# A nanobody against an Aquimarina response regulator

A phenylalanine projects from a helical face of the target, a response regulator from Aquimarina, and several side chains of a nanobody (VHH) gather around it. Further nonpolar residues lie beside it, with charged ones along the rim. Nothing here has been measured: the structures and the effects on binding all come from computational prediction.

Target sequence: MKTIRRILLVDDSEATIFFNKIILSKTGYADEILVAKNGLEALEIIKSGIIPEIIFLDINMPVMNGWKFLSEFQKLENVFRKTNIFLMLGSVLAAEDRAIADAIPEIKGFKGKMLSRVVMDTIMMEYFNEELTLI

Starting nanobody: EVQLVESGGGVVQPGGSLRLSCAASGFTFNTASSSWVRQAPGKGPEWVSSIRGKSGTTLYADSVKGRFTISRDNSKNTLYLQMNSLRPEDTALYYCAKEGREDGKYRVYSSQGTLVTVSS

Predicted starting complex, target first:
Amino acid sequence: MKTIRRILLVDDSEATIFFNKIILSKTGYADEILVAKNGLEALEIIKSGIIPEIIFLDINMPVMNGWKFLSEFQKLENVFRKTNIFLMLGSVLAAEDRAIADAIPEIKGFKGKMLSRVVMDTIMMEYFNEELTLI
Amino acid sequence: EVQLVESGGGVVQPGGSLRLSCAASGFTFNTASSSWVRQAPGKGPEWVSSIRGKSGTTLYADSVKGRFTISRDNSKNTLYLQMNSLRPEDTALYYCAKEGREDGKYRVYSSQGTLVTVSS
């Protein structure tokens, strides 16, 4: 089974983080789960040289929201931007926000705030697929 | 092999107190957090509280803030939950969860649970 080294969860909700960690544990796709409670913490992790293969990014957070995180992220050198970002949404994005997201090449998709085995299987097949991903 | 064994559950009247313990044995890699979770009869699991690994930062669900206190003793690999001012809605199976790694992969270990019943 193909696995990845690091997933970063960026979310201010402890309950959401906890249950998403449970799902990730059950799927067995990741070696390490990192957590940031806001955009600033997420940015600090990336600037330290820790580049996760997946970032699950909640856009509505205190301190530094997801949009401000993305703005600062895009200013980083390319070596820090080798990741796959999924926006974790509670509702449909407004057209202007969707246009901003579509212009950011590291944003690979949009997901509901709660992960599932199906969501993770889909991500792994679409973005990390070798012929043995589902074994 | 990692085992989590909890204790301290039982029957208590509203307004009473209980202290839960969760002792871990069988070593794995250290984790960022340890947690208490509860599941009321016929309901899904509810996150109650966590304590972060290195910092010791404590976090609580809104429903238990001010009444419950999480703590730990890392030298004994034991997690505690002090539950005060208990209410009937706190009735649930309480279990602990600890993050770790197995065969290089992220894992969450959980206990079997101990029943807490709050009723007159």
């Amino acid at each position: 089974m193909k696995t990845i080294r690091r997933i970063l969860l960026v979310d201010d909700s402890e309950a959401t983080i906890f249950f998403n960690k449970i799902i990730l544990s059950k799927t067995g796709y990741a070696d390490e789960i990192l957590v940031a409670k806001n955009g600033l913490e997420a940015l600090e992790i990336i600037k330290s040289g820790i580049i996760p293969e997946i970032i699950f990014l909640d856009i509505n957070m205190p301190v530094m929201n997801g949009w401000k995180f993305l703005s600062e992220f895009q200013k980083l050198e390319n070596v820090f931007r080798k990741t796959n970002i999924f926006l974790m949404l509670g509702s449909v994005l407004a057209a202007e926000d969707r246009a901003i997201a579509d212009a950011i090449p590291e944003i690979k998709g949009f997901k509901g705030k709660m992960l599932s085995r199906v969501v993770m299987d889909t991500i792994m097949m679409e973005y990390f697929n070798e012929e043995l991903t589902l074994i | 092999e990692v085992q989590l064994v909890e204790s301290g559950g039982g029957v208590v009247q509203p307004g009473g107190s209980l202290r839960l313990s969760c002792a871990a044995s069988g070593f794995t890699f250290n984790t960022a957090s340890s947690s208490w979770v509860r599941q009321a009869p016929g309901k899904g699991p509810e996150w109650v509280s966590s304590i972060r690994g290195k910092s010791g930062t404590t976090l609580y669900a809104d429903s238990v803030k001010g009444r419950f206190t999480i703590s730990r003793d890392n030298s004994k690999n034991t997690l505690y939950l002090q539950m005060n001012s208990l209410r009937p809605e706190d009735t649930a199976l309480y279990y602990c969860a600890k993050e770790g790694r197995e065969d290089g992969k992220y894992r969450v270990y959980s206990s079997q649970g101990t029943l807490v019943t709050v009723s007159s």

Residues are numbered sequentially along each chain, without an antibody numbering scheme. The phenylalanine is target F18, and it meets binder S35, V37, W47 and A97. Its neighbor F19 rests against binder P45 and W47, while target K21 forms a salt bridge with binder E99. Each mutant is made from, and compared with, the best design so far, called the template.

## 1. Y to L at position 106

Binder Y106 lies against target K21, S25 and I33, and its backbone hydrogen-bonds to that of A30 and D31. The leucine mutant is predicted to bind far less strongly. It cannot be placed reliably on the target, which suggests that a smaller aliphatic group is a poor substitute for a ring spanning helix and strand.

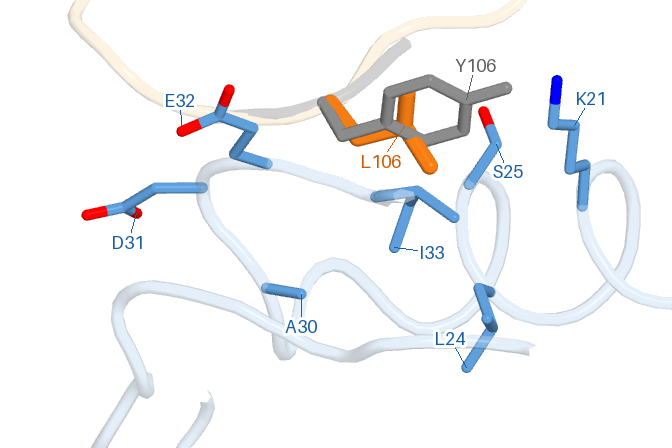
Y (gray) to L (orange) at position 106, overlaid on the template's pose, with target residues including K21, S25 and I33 in blue. Each close-up shows one of several predicted models, with close polar atoms joined by dashes; the discussion ignores those that don't recur across predictions.

## 2. L to K at position 59 and R to Y at position 101

Binder L59 rests on target E14, while binder R101 only grazes target D31. For this pair, the predicted binding verdict is strongly unfavorable. No dependable arrangement of the complex emerges. One replacement adds a positive charge and the other removes one, and this mutant alone cannot divide the loss between them.

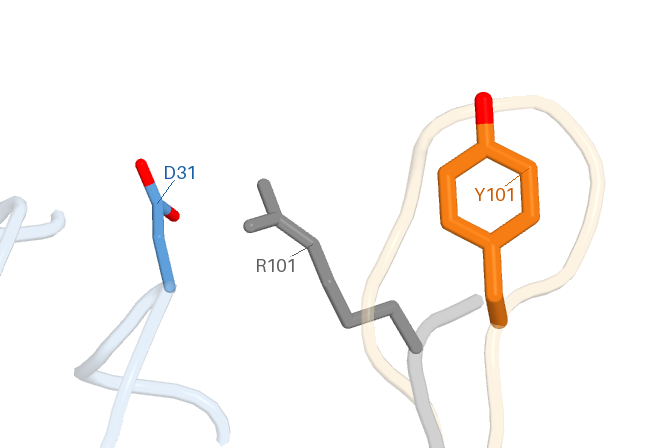
R to Y at position 101, overlaid on the template's pose, beside target D31.

## 3. Y to I at position 106

Isoleucine replaces the tyrosine that covers target K21, S25 and I33. Set against the template, this mutant's computed binding is far inferior, and its placement is uncertain. As with leucine, hydrophobicity alone seems insufficient without the reach and flat face of tyrosine.

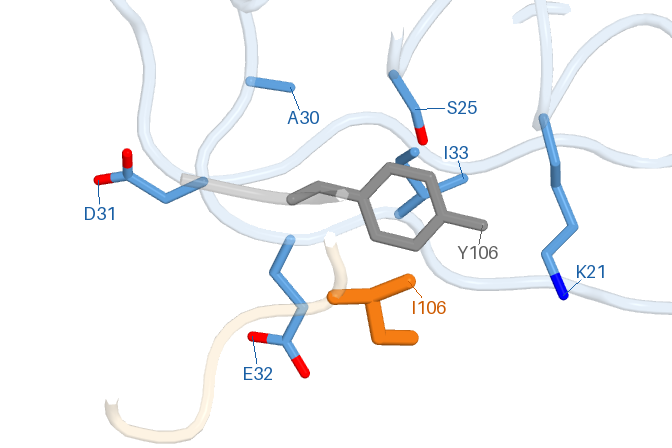
Y to I at position 106, with target K21, S25, A30, D31 and I33.

## 4. S to D at position 33

Binder S33 has no lasting contact with the target. The aspartate mutant is predicted to bind more strongly, and it becomes the template.

The new carboxylate forms a salt bridge with target K21, which already pairs with binder E99. Binder R52 now also lies near that lysine, bringing two positive charges together, but the added attraction apparently outweighs any repulsion. A previously idle position can thus contribute when an opposite charge is within reach.

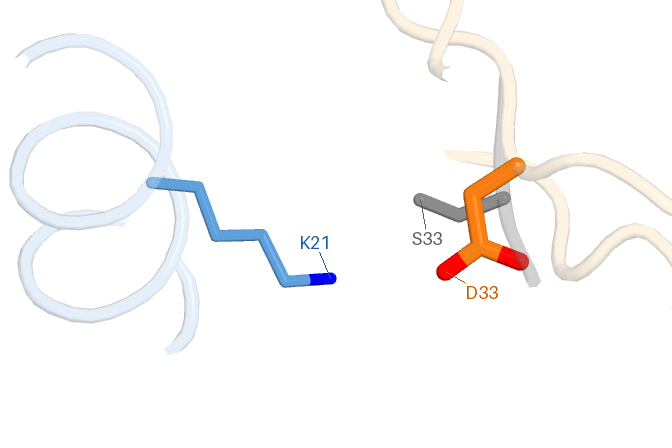
S to D at position 33, with target K21.

## 5. L to K at position 59

The leucine against target E14 is now replaced on its own. The modelled verdict on binding is strongly unfavorable, and the nanobody finds no well-defined position. Although lysine could in principle pair with glutamate, this spot seems to depend on nonpolar packing, perhaps against the glutamate's methylene groups. The same replacement may be enough to explain mutant 2.

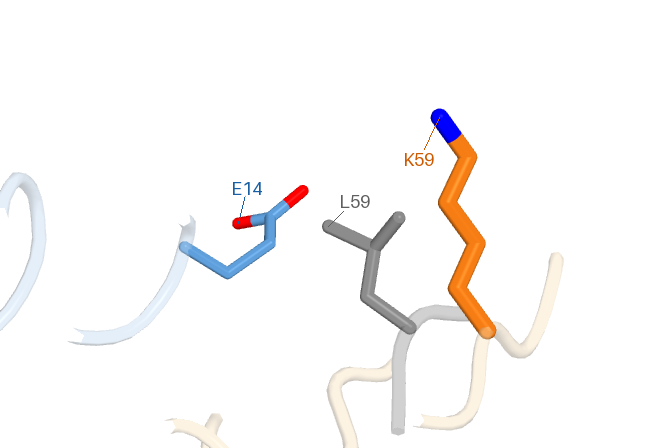
L to K at position 59, with target E14.

## 6. S to F at position 35 and R to W at position 101

Binder S35 touches target F18, and in this template binder R101 hydrogen-bonds to the backbone of target D31. Compared with the template, the double mutant is predicted to be far inferior in binding. Its contacts cannot be assigned with confidence. Phenylalanine may crowd F18, and tryptophan may forfeit the hydrogen bond, but neither effect is isolated.

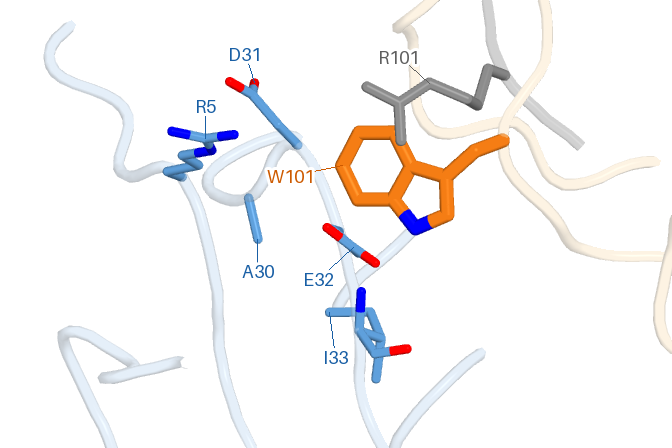
R to W at position 101, overlaid on the template's pose, near target R5, D31 and E32.

## 7. V to S at position 108

Binder V108 sits against target I22 and S25, with a hydrogen bond from its backbone to S25. The serine mutant is expected to bind much more weakly, and no reliable complex is obtained. Serine has the same backbone groups, so the likely cause is the loss of valine's methyl groups from a nonpolar contact.

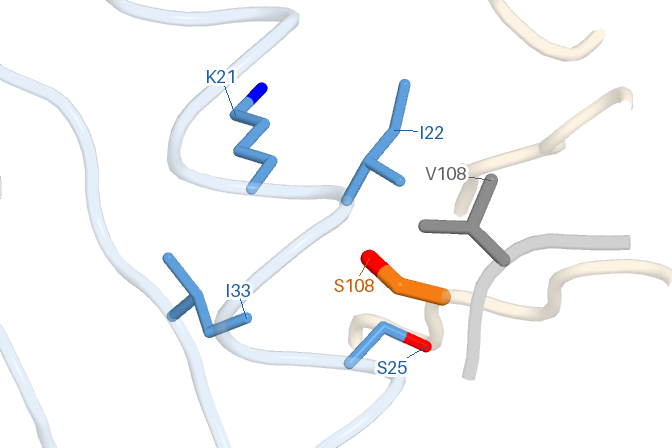
V to S at position 108, with target K21, I22, S25 and I33.

## 8. V to W at position 108

The same valine, on target I22 and S25, gives way to tryptophan. Here the computed binding verdict is strongly unfavorable, with no settled placement. Taken with the serine result, this suggests a space that suits a compact hydrophobic group and has too little room for an indole ring.

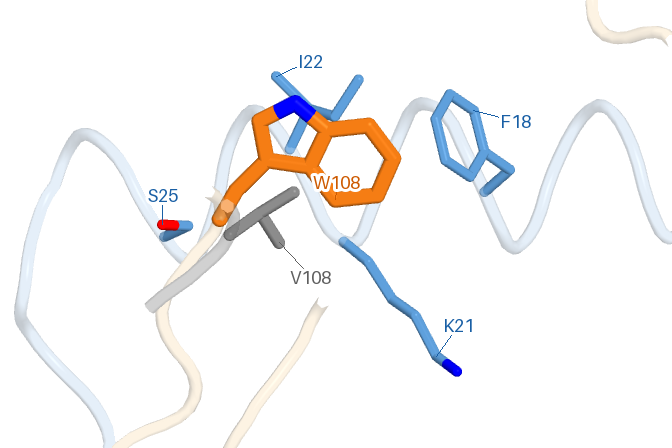
V to W at position 108, overlaid on the template's pose, with target F18, K21, I22 and S25.

## 9. R to E at position 52

In the template, binder R52 forms a salt bridge with target E14 but also lies near the positive target residues K21 and K37. Against that template, the mutant's predicted binding is far inferior, and its orientation is unresolved. Reversing the charge could relieve repulsion from the lysines, yet it sets an acid beside E14. The existing salt bridge appears to matter more.

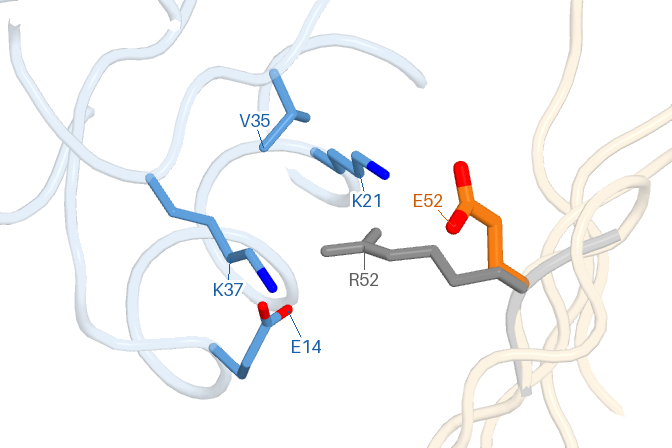
R to E at position 52, overlaid on the template's pose, with target E14, K21 and K37.

## 10. S to N at position 35

Binder S35 is one of the residues surrounding target F18. The asparagine mutant is expected to bind more strongly, and N35 joins D33 in the template.

Asparagine touches the same ring and gains no new partner, so the contacts do not readily explain the improvement. Its somewhat larger, planar amide may simply fill the space beside F18 more closely.

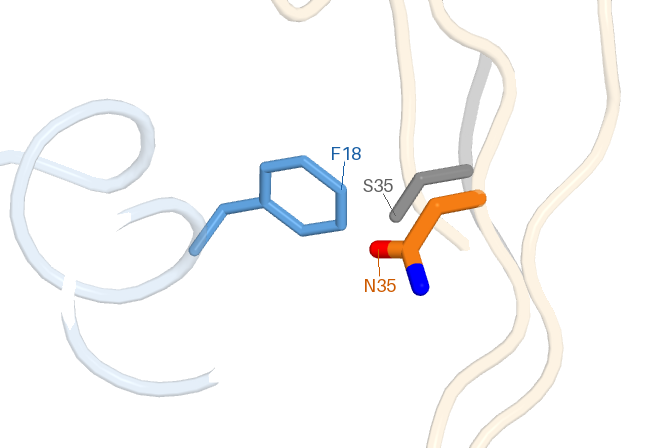
S to N at position 35, with target F18.

## 11. Y to T at position 106

Binder Y106 now lies against target A30 as well as K21, S25 and I33, and keeps its backbone hydrogen bonds. For threonine, the predicted binding verdict is strongly unfavorable, and the complex is poorly defined. Threonine retains a hydroxyl group but is probably too short to cover the surface beneath the ring.

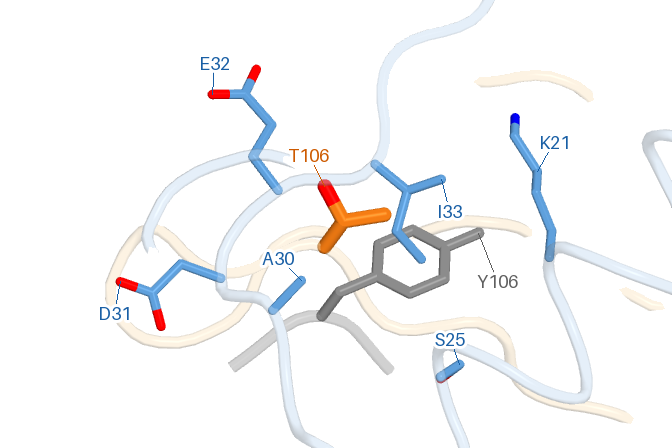
Y to T at position 106, with target K21, S25, A30 and I33.

## 12. N to I at position 35

Isoleucine replaces the asparagine beside target F18. Set against the template, the mutant shows far inferior modelled binding, with no trustworthy placement. An aromatic neighbor does not guarantee that a hydrophobic residue will fit. Isoleucine branches close to the backbone and may crowd a space that accepts serine and asparagine, or their polarity may itself be useful.

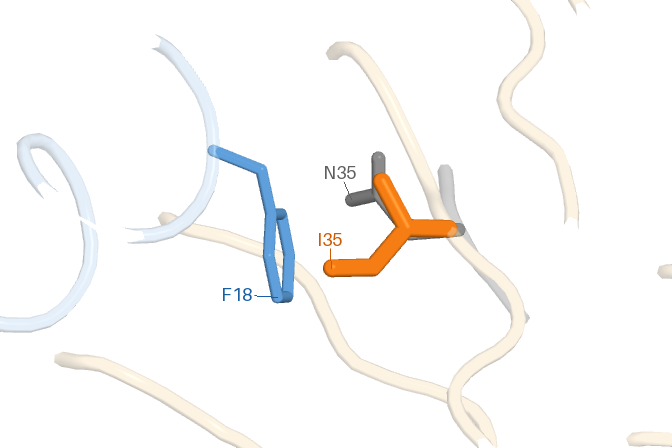
N to I at position 35, overlaid on the template's pose, with target F18.

## 13. R to H at position 52

This replacement removes the arginine that pairs with target E14 near K21 and K37. The histidine mutant is predicted to bind far less strongly, and its contacts are uncertain. Histidine is shorter and mostly uncharged at neutral pH. Like glutamate, it is unlikely to keep the bridge to E14, which offers one explanation for both results.

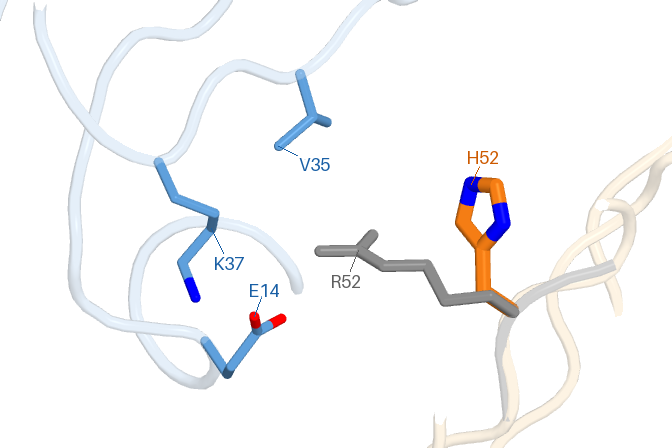
R to H at position 52, overlaid on the template's pose, with target E14, V35 and K37.

## 14. A to G at position 32 and R to K at position 107

Binder A32 makes no persistent target contact, and binder R107 only brushes target S25. The computed binding verdict on the pair is favorable, and both replacements pass into the template.

G32 still has no steady partner, and K107 remains marginal at S25, so the contacts leave the gain unexplained. A change in loop flexibility or shape is possible, but neither replacement can be credited separately.

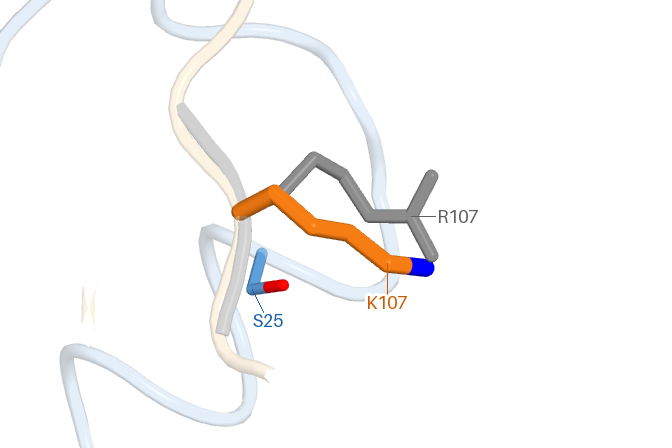
R to K at position 107, with target S25.

## 15. S to P at position 50

Binder S50 has no regular partner on the target. Compared with the template, the proline mutant is far inferior in predicted binding. Proline makes no steady contact either, so the cause is probably indirect. It restricts the backbone and lacks an amide hydrogen, and so may distort the strand between binder W47 and R52, both of which touch the target.

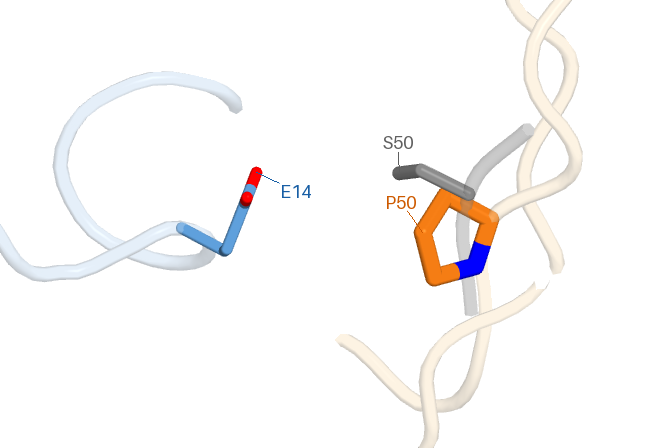
S to P at position 50, with target E14.

## 16. Y to E at position 106

Glutamate replaces the ring resting on target K21, S25 and I33. This mutant is expected to bind far less strongly, and it adopts no convincing position. Any attraction to K21 seems unable to make up for the lost packing, and the nearby target D31 may repel the new charge.

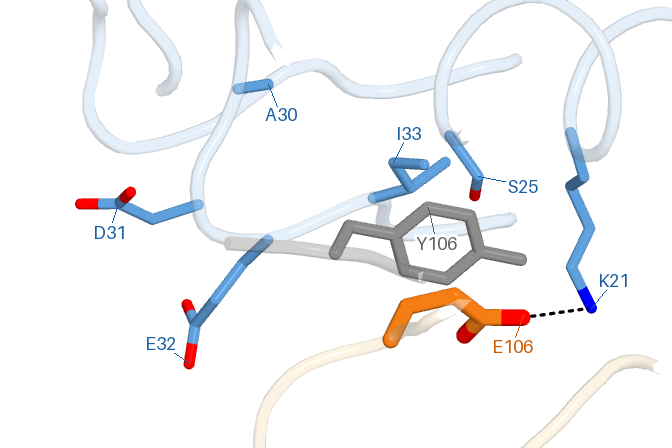
Y to E at position 106, with target K21, S25, D31, E32 and I33.

## The highest-ranked design

Mutant 14 is the best of the series. Relative to the start, it carries A to G at position 32, S to D at position 33, S to N at position 35 and R to K at position 107. Its predicted binding is far better than that of the starting nanobody, although confidence in the modelled interface is only moderate.

Final sequence: EVQLVESGGGVVQPGGSLRLSCAASGFTFNTGDSNWVRQAPGKGPEWVSSIRGKSGTTLYADSVKGRFTISRDNSKNTLYLQMNSLRPEDTALYYCAKEGREDGKYKVYSSQGTLVTVSS

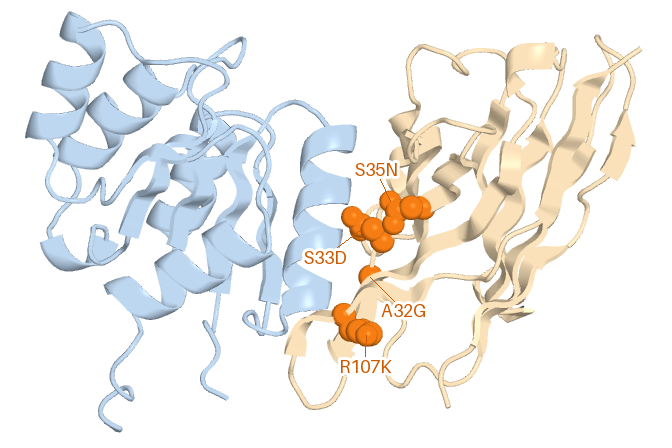
The whole final complex, with the target in pale blue, the binder in pale orange and the side chains that differ from the start as orange spheres.

## What this target wants from a binder

The predictions favor a close fit around target F18 and F19, supplied by binder V37, P45, W47 and A97, which are not varied here, and by position 35, where asparagine is the best residue tried. Farther along the helical face, they favor a compact valine at 108 against target I22 and S25. Tyrosine is preferred at 106, where it covers target K21, S25 and I33 while its backbone pairs with the A30 and D31 loop.

At the rim, they favor acidic residues at binder positions 33 and 99 facing target K21, with arginine at 52 and leucine at 59 facing target E14. Binder R101 and K105 add loop contacts at target D31 and T3, and binder G32 and K107 are supported only as a pair.

The same predictions argue against aliphatic, small polar or acidic replacements at 106, serine or tryptophan at 108, isoleucine at 35 and proline at 50. They also disfavor lysine at 59 and glutamate or histidine at 52. The charge change that improves predicted binding adds a salt bridge at an unused position and leaves the existing contacts in place.